# Side-chain replacements in a nanobody against a Comamonas thioredoxin family protein

Target, a thioredoxin family protein from Comamonas: MSMGTRPGTTLWQPITDCADLQTRLPSAPTALVLWGGTHCGVCQAIAPRLAAMAAEHFPQLPLLYVDCQATPAACAQYGVFTLPVLRLYVNGHSALEYARAFGVAQVQQEVAAVLARLAALED

Starting nanobody, numbered sequentially like the target: EVQLVESGGGLVQPGGSLRLSCAASGRTEGIKQMGWFRQAPGKGRELVASIYIDGDDAYYPDSVEGRFTISRDNAKRMVYLQMNSLRAEDTAVYYCAAKSVLVGGTFSVYWGQGTQVTVSS

Modelled complex:
């Protein structure tokens, strides 16, 4: 499955190698990671809504997608036991985690708060 | 300091059944999820089934859906995997895993040593 990558990282970028994820997360100031799969209906329903929200409100936030059926090691290594799982990483550390059921509005509000706090610390 | 011990693996013919057991011991109070992963030779470890300890909400990938059932007995600190309609492609080492929330909100994943399941005619 190919997801397009664009400047400003407004679309889900597929992760097809666990080592790539291990390298990218510590290097990125922030990243939003969704673990899902082709047979996870909730994942398929929420993924495009999350991408649309992020494109509108957080155009510089990288969006990374891991298909746990295609790249199972990237799910096992990151302690993903159910689907979907969504995490906001800050400098390689999980700052927010959502699993089982969550809404896009909740994610938007909480991600915005974390990013605002990080921006304040830069000053 | 969670210890997980698997049992129940073995040799079985295609179409057969096995039941795996996982006993958890040590400081198990922080465990939120448990599951089974498997690793075939030359492949990465993959999730097979998982369950939240506080309920019966379970996850299965398509490859085992309808054939495998995860269950738990919290009083005995046990998790089980009932495997039915086994196929050759189910041959792997099966690992029990537990996800525990640590002080400060981080988590740790604990693994058992694994039990071999071999499906062959």
């Amino acid at each position: 499955m190919s997801m397009g990558t664009r400047p400003g990282t407004t679309l889900w970028q597929p992760i097809t190698d666990c080592a790539d994820l291990q390298t990218r997360l510590p290097s990125a100031p922030t990243a939003l990671v969704l673990w899902g799969g082709t047979h996870c209906g909730v994942c398929q329903a929420i993924a495009p809504r999350l991408a649309a929200m992020a494109a509108e409100h957080f155009p510089q936030l990288p969006l990374l997608y891991v298909d746990c059926q295609a790249t199972p090691a990237a799910c096992a290594q990151y302690g993903v036991f159910t689907l979907p799982v969504l995490r906001l990483y800050v400098n390689g550390h999980s700052a927010l985690e959502y699993a089982r059921a969550f809404g896009v509005a909740q994610v938007q509000q909480e991600v915005a708060a974390v990013l605002a706090r990080l921006a304040a610390l830069e000053d | 300091e969670v210890q997980l011990v698997e049992s129940g693996g073995g040799l079985v013919q295609p179409g057969g059944s096995l039941r795996l057991s996982c006993a958890a011991s040590g400081r198990t109070e922080g465990i939120k999820q448990m599951g089974w992963f498997r690793q075939a030779p030359g492949k990465g470890r993959e999730l097979v089934a998982s369950i939240y300890i506080d309920g019966d909400d379970a996850y299965y990938p398509d490859s085992v859906e309808g054939r495998f059932t995860i269950s738990r007995d919290n009083a005995k600190r046990m998790v089980y995997l009932q495997m039915n309609s086994l196929r050759a492609e189910d041959t792997a080492v099966y690992y029990c895993a537990a996800k525990s929330v640590l002080v400060g909100g981080t988590f740790s994943v604990y693994w058992g040593q694994g039990t071999q399941v071999t499906v062959s005619s």

All structures and binding changes here were predicted by computer rather than measured.

## Y59K and V109F

In the starting binder, the first baseline, Y59 in CDR2 lay against target T82 and L83, and V109 in CDR3 touched target F81. With Y59K and V109F, the design was predicted to be a much weaker binder. The model found no reliable docking arrangement. Lysine may have covered the tyrosine's patch poorly, or phenylalanine may have crowded F81.

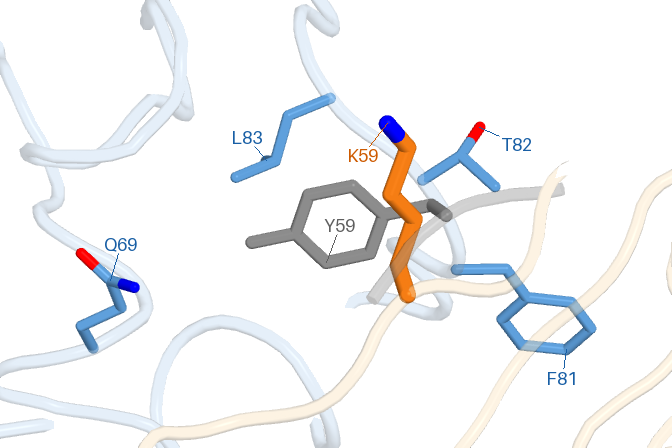
Y59K near target F81, T82 and L83, with the old side chain gray, the new one orange and target residues blue. Each close-up shows one of several predicted models, with close polar atoms joined by dashes; the description keeps to bonds found in a majority of the models.

## G35K

Binder G35, in CDR1, only grazed target F81. Introducing G35K severely impaired predicted binding. The complex could no longer be modelled with confidence. Glycine has no side chain, so it probably left room for the F81 ring that a long, charged lysine would take away.

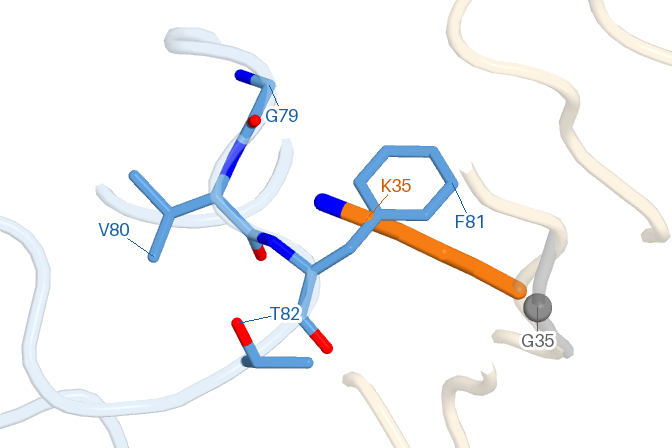
G35K laid onto the earlier design's pose, beside target G79, V80, F81 and T82.

## Y52F

Binder Y52, in CDR2, rested against target R100. The computed verdict on Y52F was improved binding. F52 kept the R100 contact and added one with target T82. Removing the hydroxyl may have let the ring settle closer without burying a polar group. This design became the baseline.

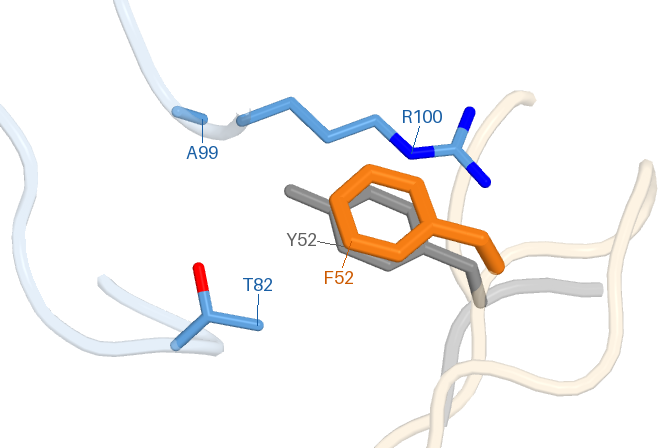
Y52F beside target T82, A99 and R100.

## Y59A

The next replacement concerned only binder Y59, the ring covering target T82 and L83. Carrying Y59A, the binder was expected to attach less firmly. Alanine merely brushed target F81 and T82 and no longer reached L83. A methyl group apparently could not supply the broad packing surface of tyrosine.

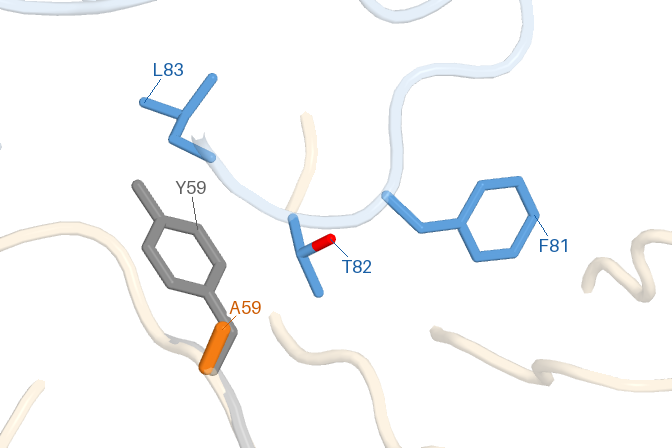
Y59A beside target F81, T82 and L83.

## Y59E and F107E

This design put glutamate in place of two binder rings: Y59, on target T82 and L83, and F107 in CDR3, on target R87 and S94. The predicted binding outlook was strongly negative. No dependable pose emerged. Exchanging rings for charges probably sacrificed packing, although the two effects could not be separated.

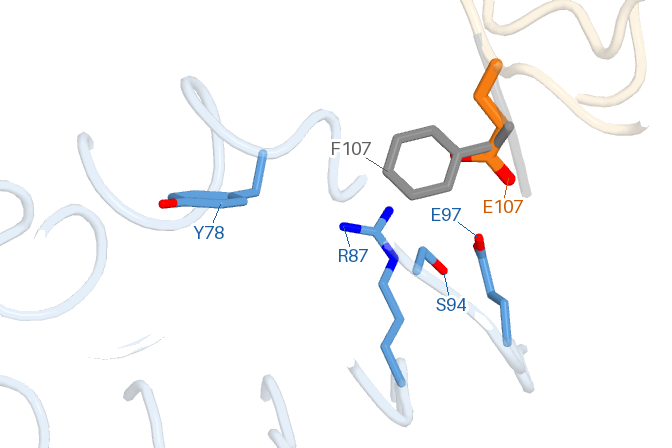
F107E near target Y78, R87, S94 and E97.

## G35P and D57L

Binder G35 lay at the edge of target F81, while D57 in CDR2 formed a salt bridge with target R100. The variant with G35P and D57L was modelled as a far weaker binder. Its placement on the target was uncertain. Leucine cannot form a salt bridge, and proline restricts the backbone, so either might have contributed.

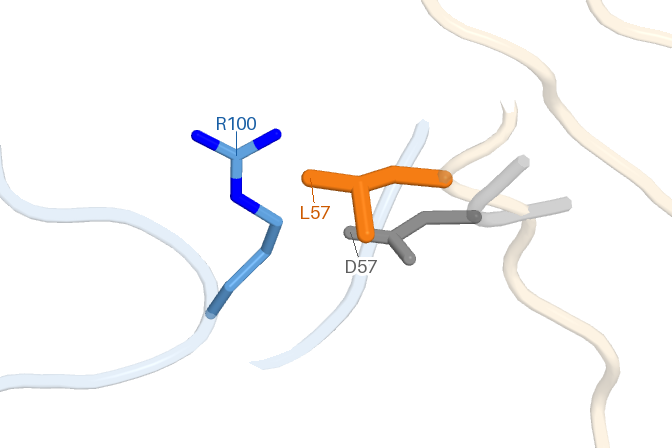
D57L near target R100.

## A98L

Binder A98, in CDR3, made only glancing contact with target F81. Introducing A98L had essentially no effect on predicted binding, and the baseline kept alanine. Leucine touched F81 just as lightly, suggesting that its extra bulk was directed away from the target.

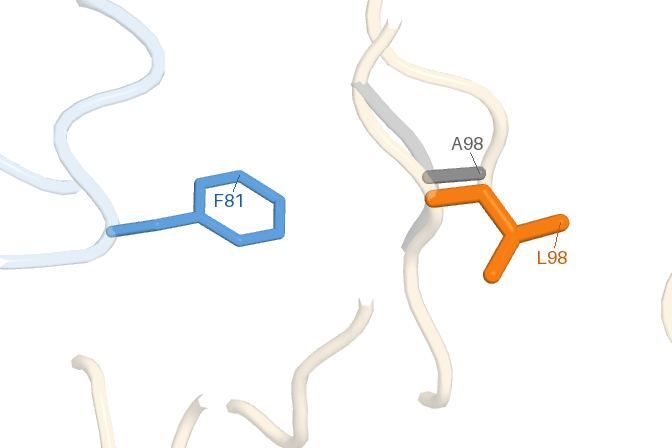
A98L near target F81.

## D57Y and F107Q

Binder D57 paired with target R100, and binder F107 leaned on target R87 and S94. For D57Y with F107Q, the computed verdict was worsened binding. Y57 still lay against R100 and Q107 hydrogen-bonded to target E97, but the salt bridges to R100 from both position 57 and binder D54 disappeared. The new contacts apparently did not repay the lost charge pairs and ring packing.

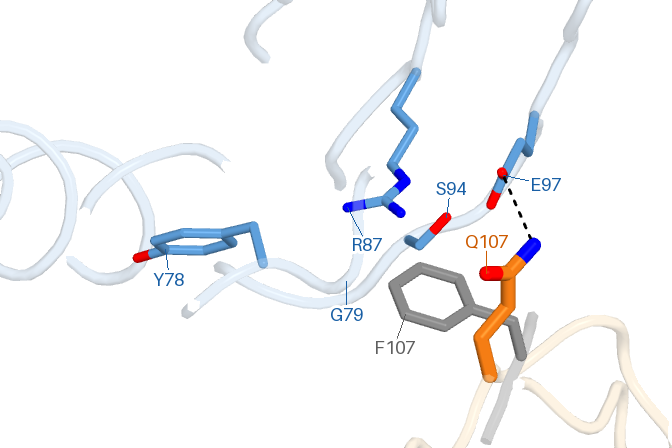
F107Q among target Y78, G79, R87, S94 and E97.

## F52K and F107A

Binder F52 contacted target T82 and R100, and binder F107 contacted target R87 and S94. Carrying F52K and F107A, the nanobody was predicted to hold the target less firmly. K52 found no consistent partner, and A107 only skimmed target Q77, Y78 and G79. Binder Y59 gained contact with R100, while D54 lost its salt bridge there. Removing two rings plausibly cost packing, but neither replacement could be blamed alone.

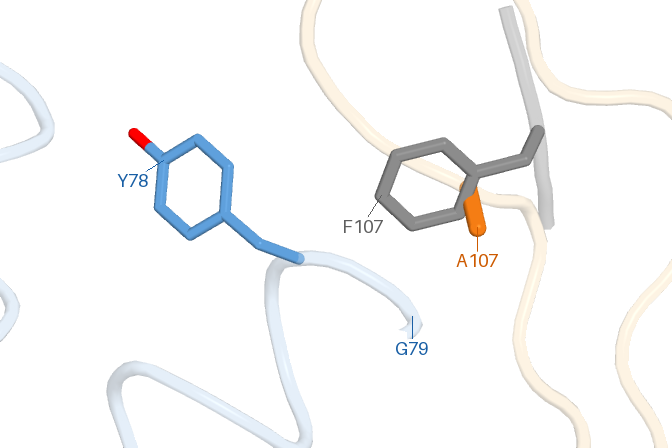
F107A near target Y78 and G79, with the old binder laid onto the new pose.

## Q33E and F107Y

Binder Q33, in CDR1, sat against target F81, and binder F107 against target R87 and S94. With Q33E and F107Y, the computed outlook for binding was very unfavorable. E33 still touched F81, whereas Y107 left the old partners and just brushed target E97. Placing a charge beside the nonpolar F81 may have been costly, but the contacts did not explain so large a drop.

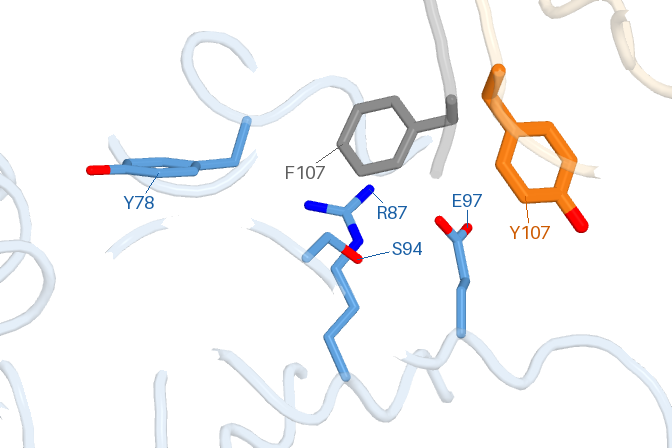
F107Y near target Y78, R87, S94 and E97.

## F52K and K99R

Binder F52 lay on target T82 and R100. Binder K99, in CDR3, touched target F81, hydrogen-bonded to the G79 backbone and formed a salt bridge with E97, despite the like charge of R87 nearby. The variant with F52K and K99R was predicted to be about as effective a binder as the baseline, which stayed unchanged.

R99 kept those relationships except the hydrogen bond. Again K52 had no steady partner, Y59 reached R100, and the D54 bridge was lost. The contacts did not explain the even result. Either arginine compensated, or F52K cost little and F107A had been the main liability in its earlier pairing.

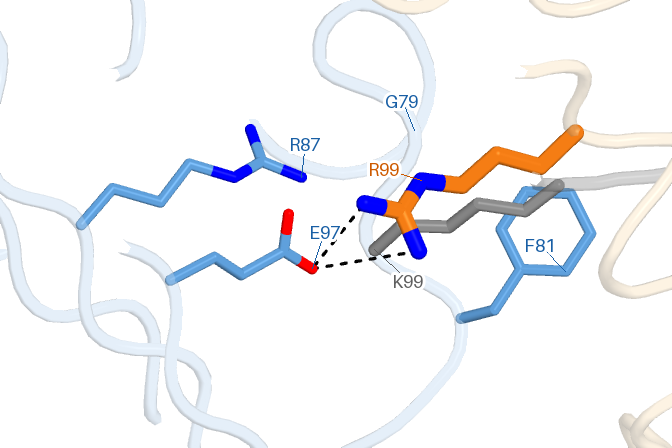
K99R among target G79, F81, R87 and E97.

## S50D

Binder S50, in CDR2, touched target F81 and hydrogen-bonded to its backbone. Introducing S50D greatly impaired modelled binding, leaving no trustworthy pose. Serine's small hydroxyl can donate or accept a hydrogen bond. Aspartate is larger, normally cannot donate, and would probably have buried a charge against F81.

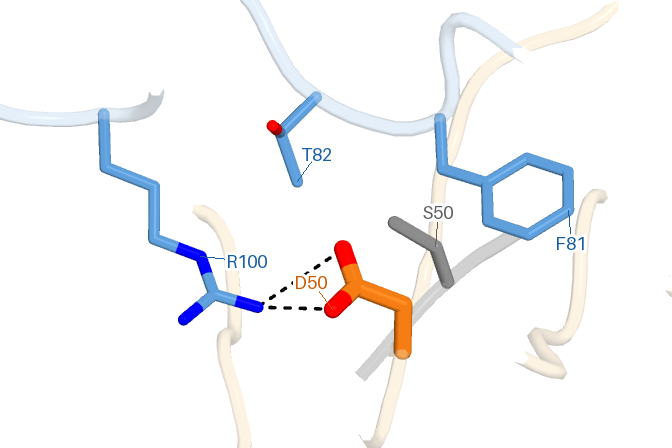
S50D near target F81, T82 and R100.

## G105R and V109T

In CDR3, binder G105 lightly touched target S94, A95 and E97, and binder V109 contacted target F81. The predicted verdict on G105R with V109T was improved binding, and both entered the baseline.

R105 lay along target L96 and Y98, made a backbone-to-backbone hydrogen bond with E97, and formed a salt bridge with E110 on a target helix. T109 kept the F81 contact. Binder T106 gained packing on target A95, while F107 lost R87. Arginine's long stem and charged tip probably suited this strand and its acidic neighbor, though G105R was never tested alone.

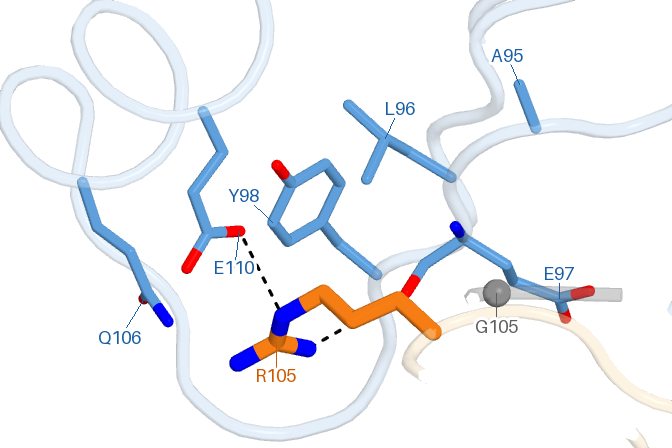
G105R among target A95, L96, E97, Y98, Q106 and E110.

## G35P

Binder G35, still in faint contact with target F81, was now the only position replaced. Carrying G35P, the binder was expected to attach far less firmly. The model could not place it with confidence, so proline alone was enough to disrupt this baseline. As with lysine, the likely cause was lost space beside F81 or a disturbed binder backbone.

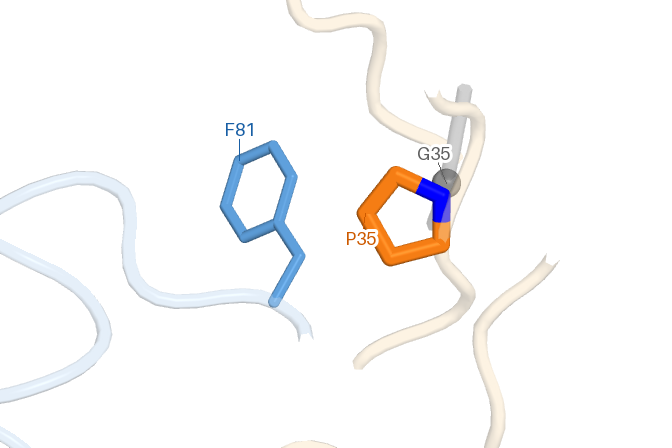
G35P near target F81.

## G55D and V101R

Binder G55, in CDR2, just reached target R100, while V101 in CDR3 had no stable target contact. With G55D and V101R, the predicted binding outlook was positive, and both were kept. D55 formed a salt bridge with R100, joining binder D54 and D57. R101 still had no stable partner. The added charge pair was the likelier cause, although an indirect effect of R101 remained possible.

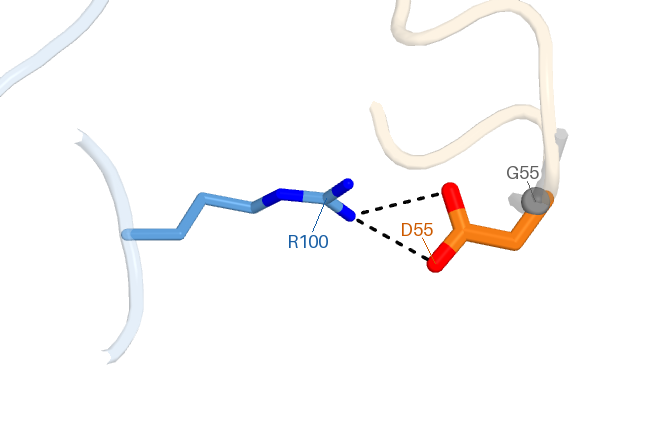
G55D beside target R100.

## What the predictions favor

The best design carried Y52F, G55D, V101R, G105R and V109T. It was predicted to bind far better than the start, with a confidently modelled interface.

Its sequence: EVQLVESGGGLVQPGGSLRLSCAASGRTEGIKQMGWFRQAPGKGRELVASIFIDDDDAYYPDSVEGRFTISRDNAKRMVYLQMNSLRAEDTAVYYCAAKSRLVGRTFSTYWGQGTQVTVSS

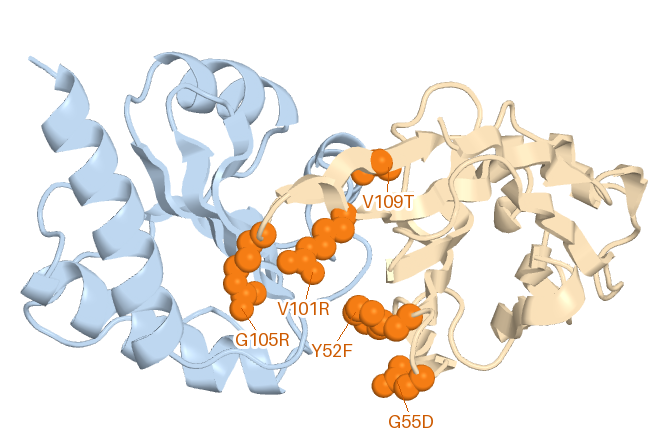
The whole final complex, with the target pale blue, the binder pale orange and side chains that differ from the start as orange spheres.

The interface centered on target F81, surrounded by binder Q33, F37, L47, S50, A97, K99 and T109. The predictions favored preserving this pocket, with glycine at 35 and a small hydrogen-bonding serine at 50. Lysine or proline at 35 and aspartate at 50 were the clearest things to avoid, while extra bulk at 98 gained nothing.

Around the pocket, the predictions favored tyrosine at binder 59 over target T82 and L83, phenylalanine rather than tyrosine at 52, and aspartates at 54, 55 and 57 around target R100. In CDR3, the favored design had a positive side chain at 99 for target E97 and arginine at 105, reaching along L96 and Y98 to E110. Phenylalanine remained the safest choice at 107, where every replacement lowered predicted binding, though always in company with a second change.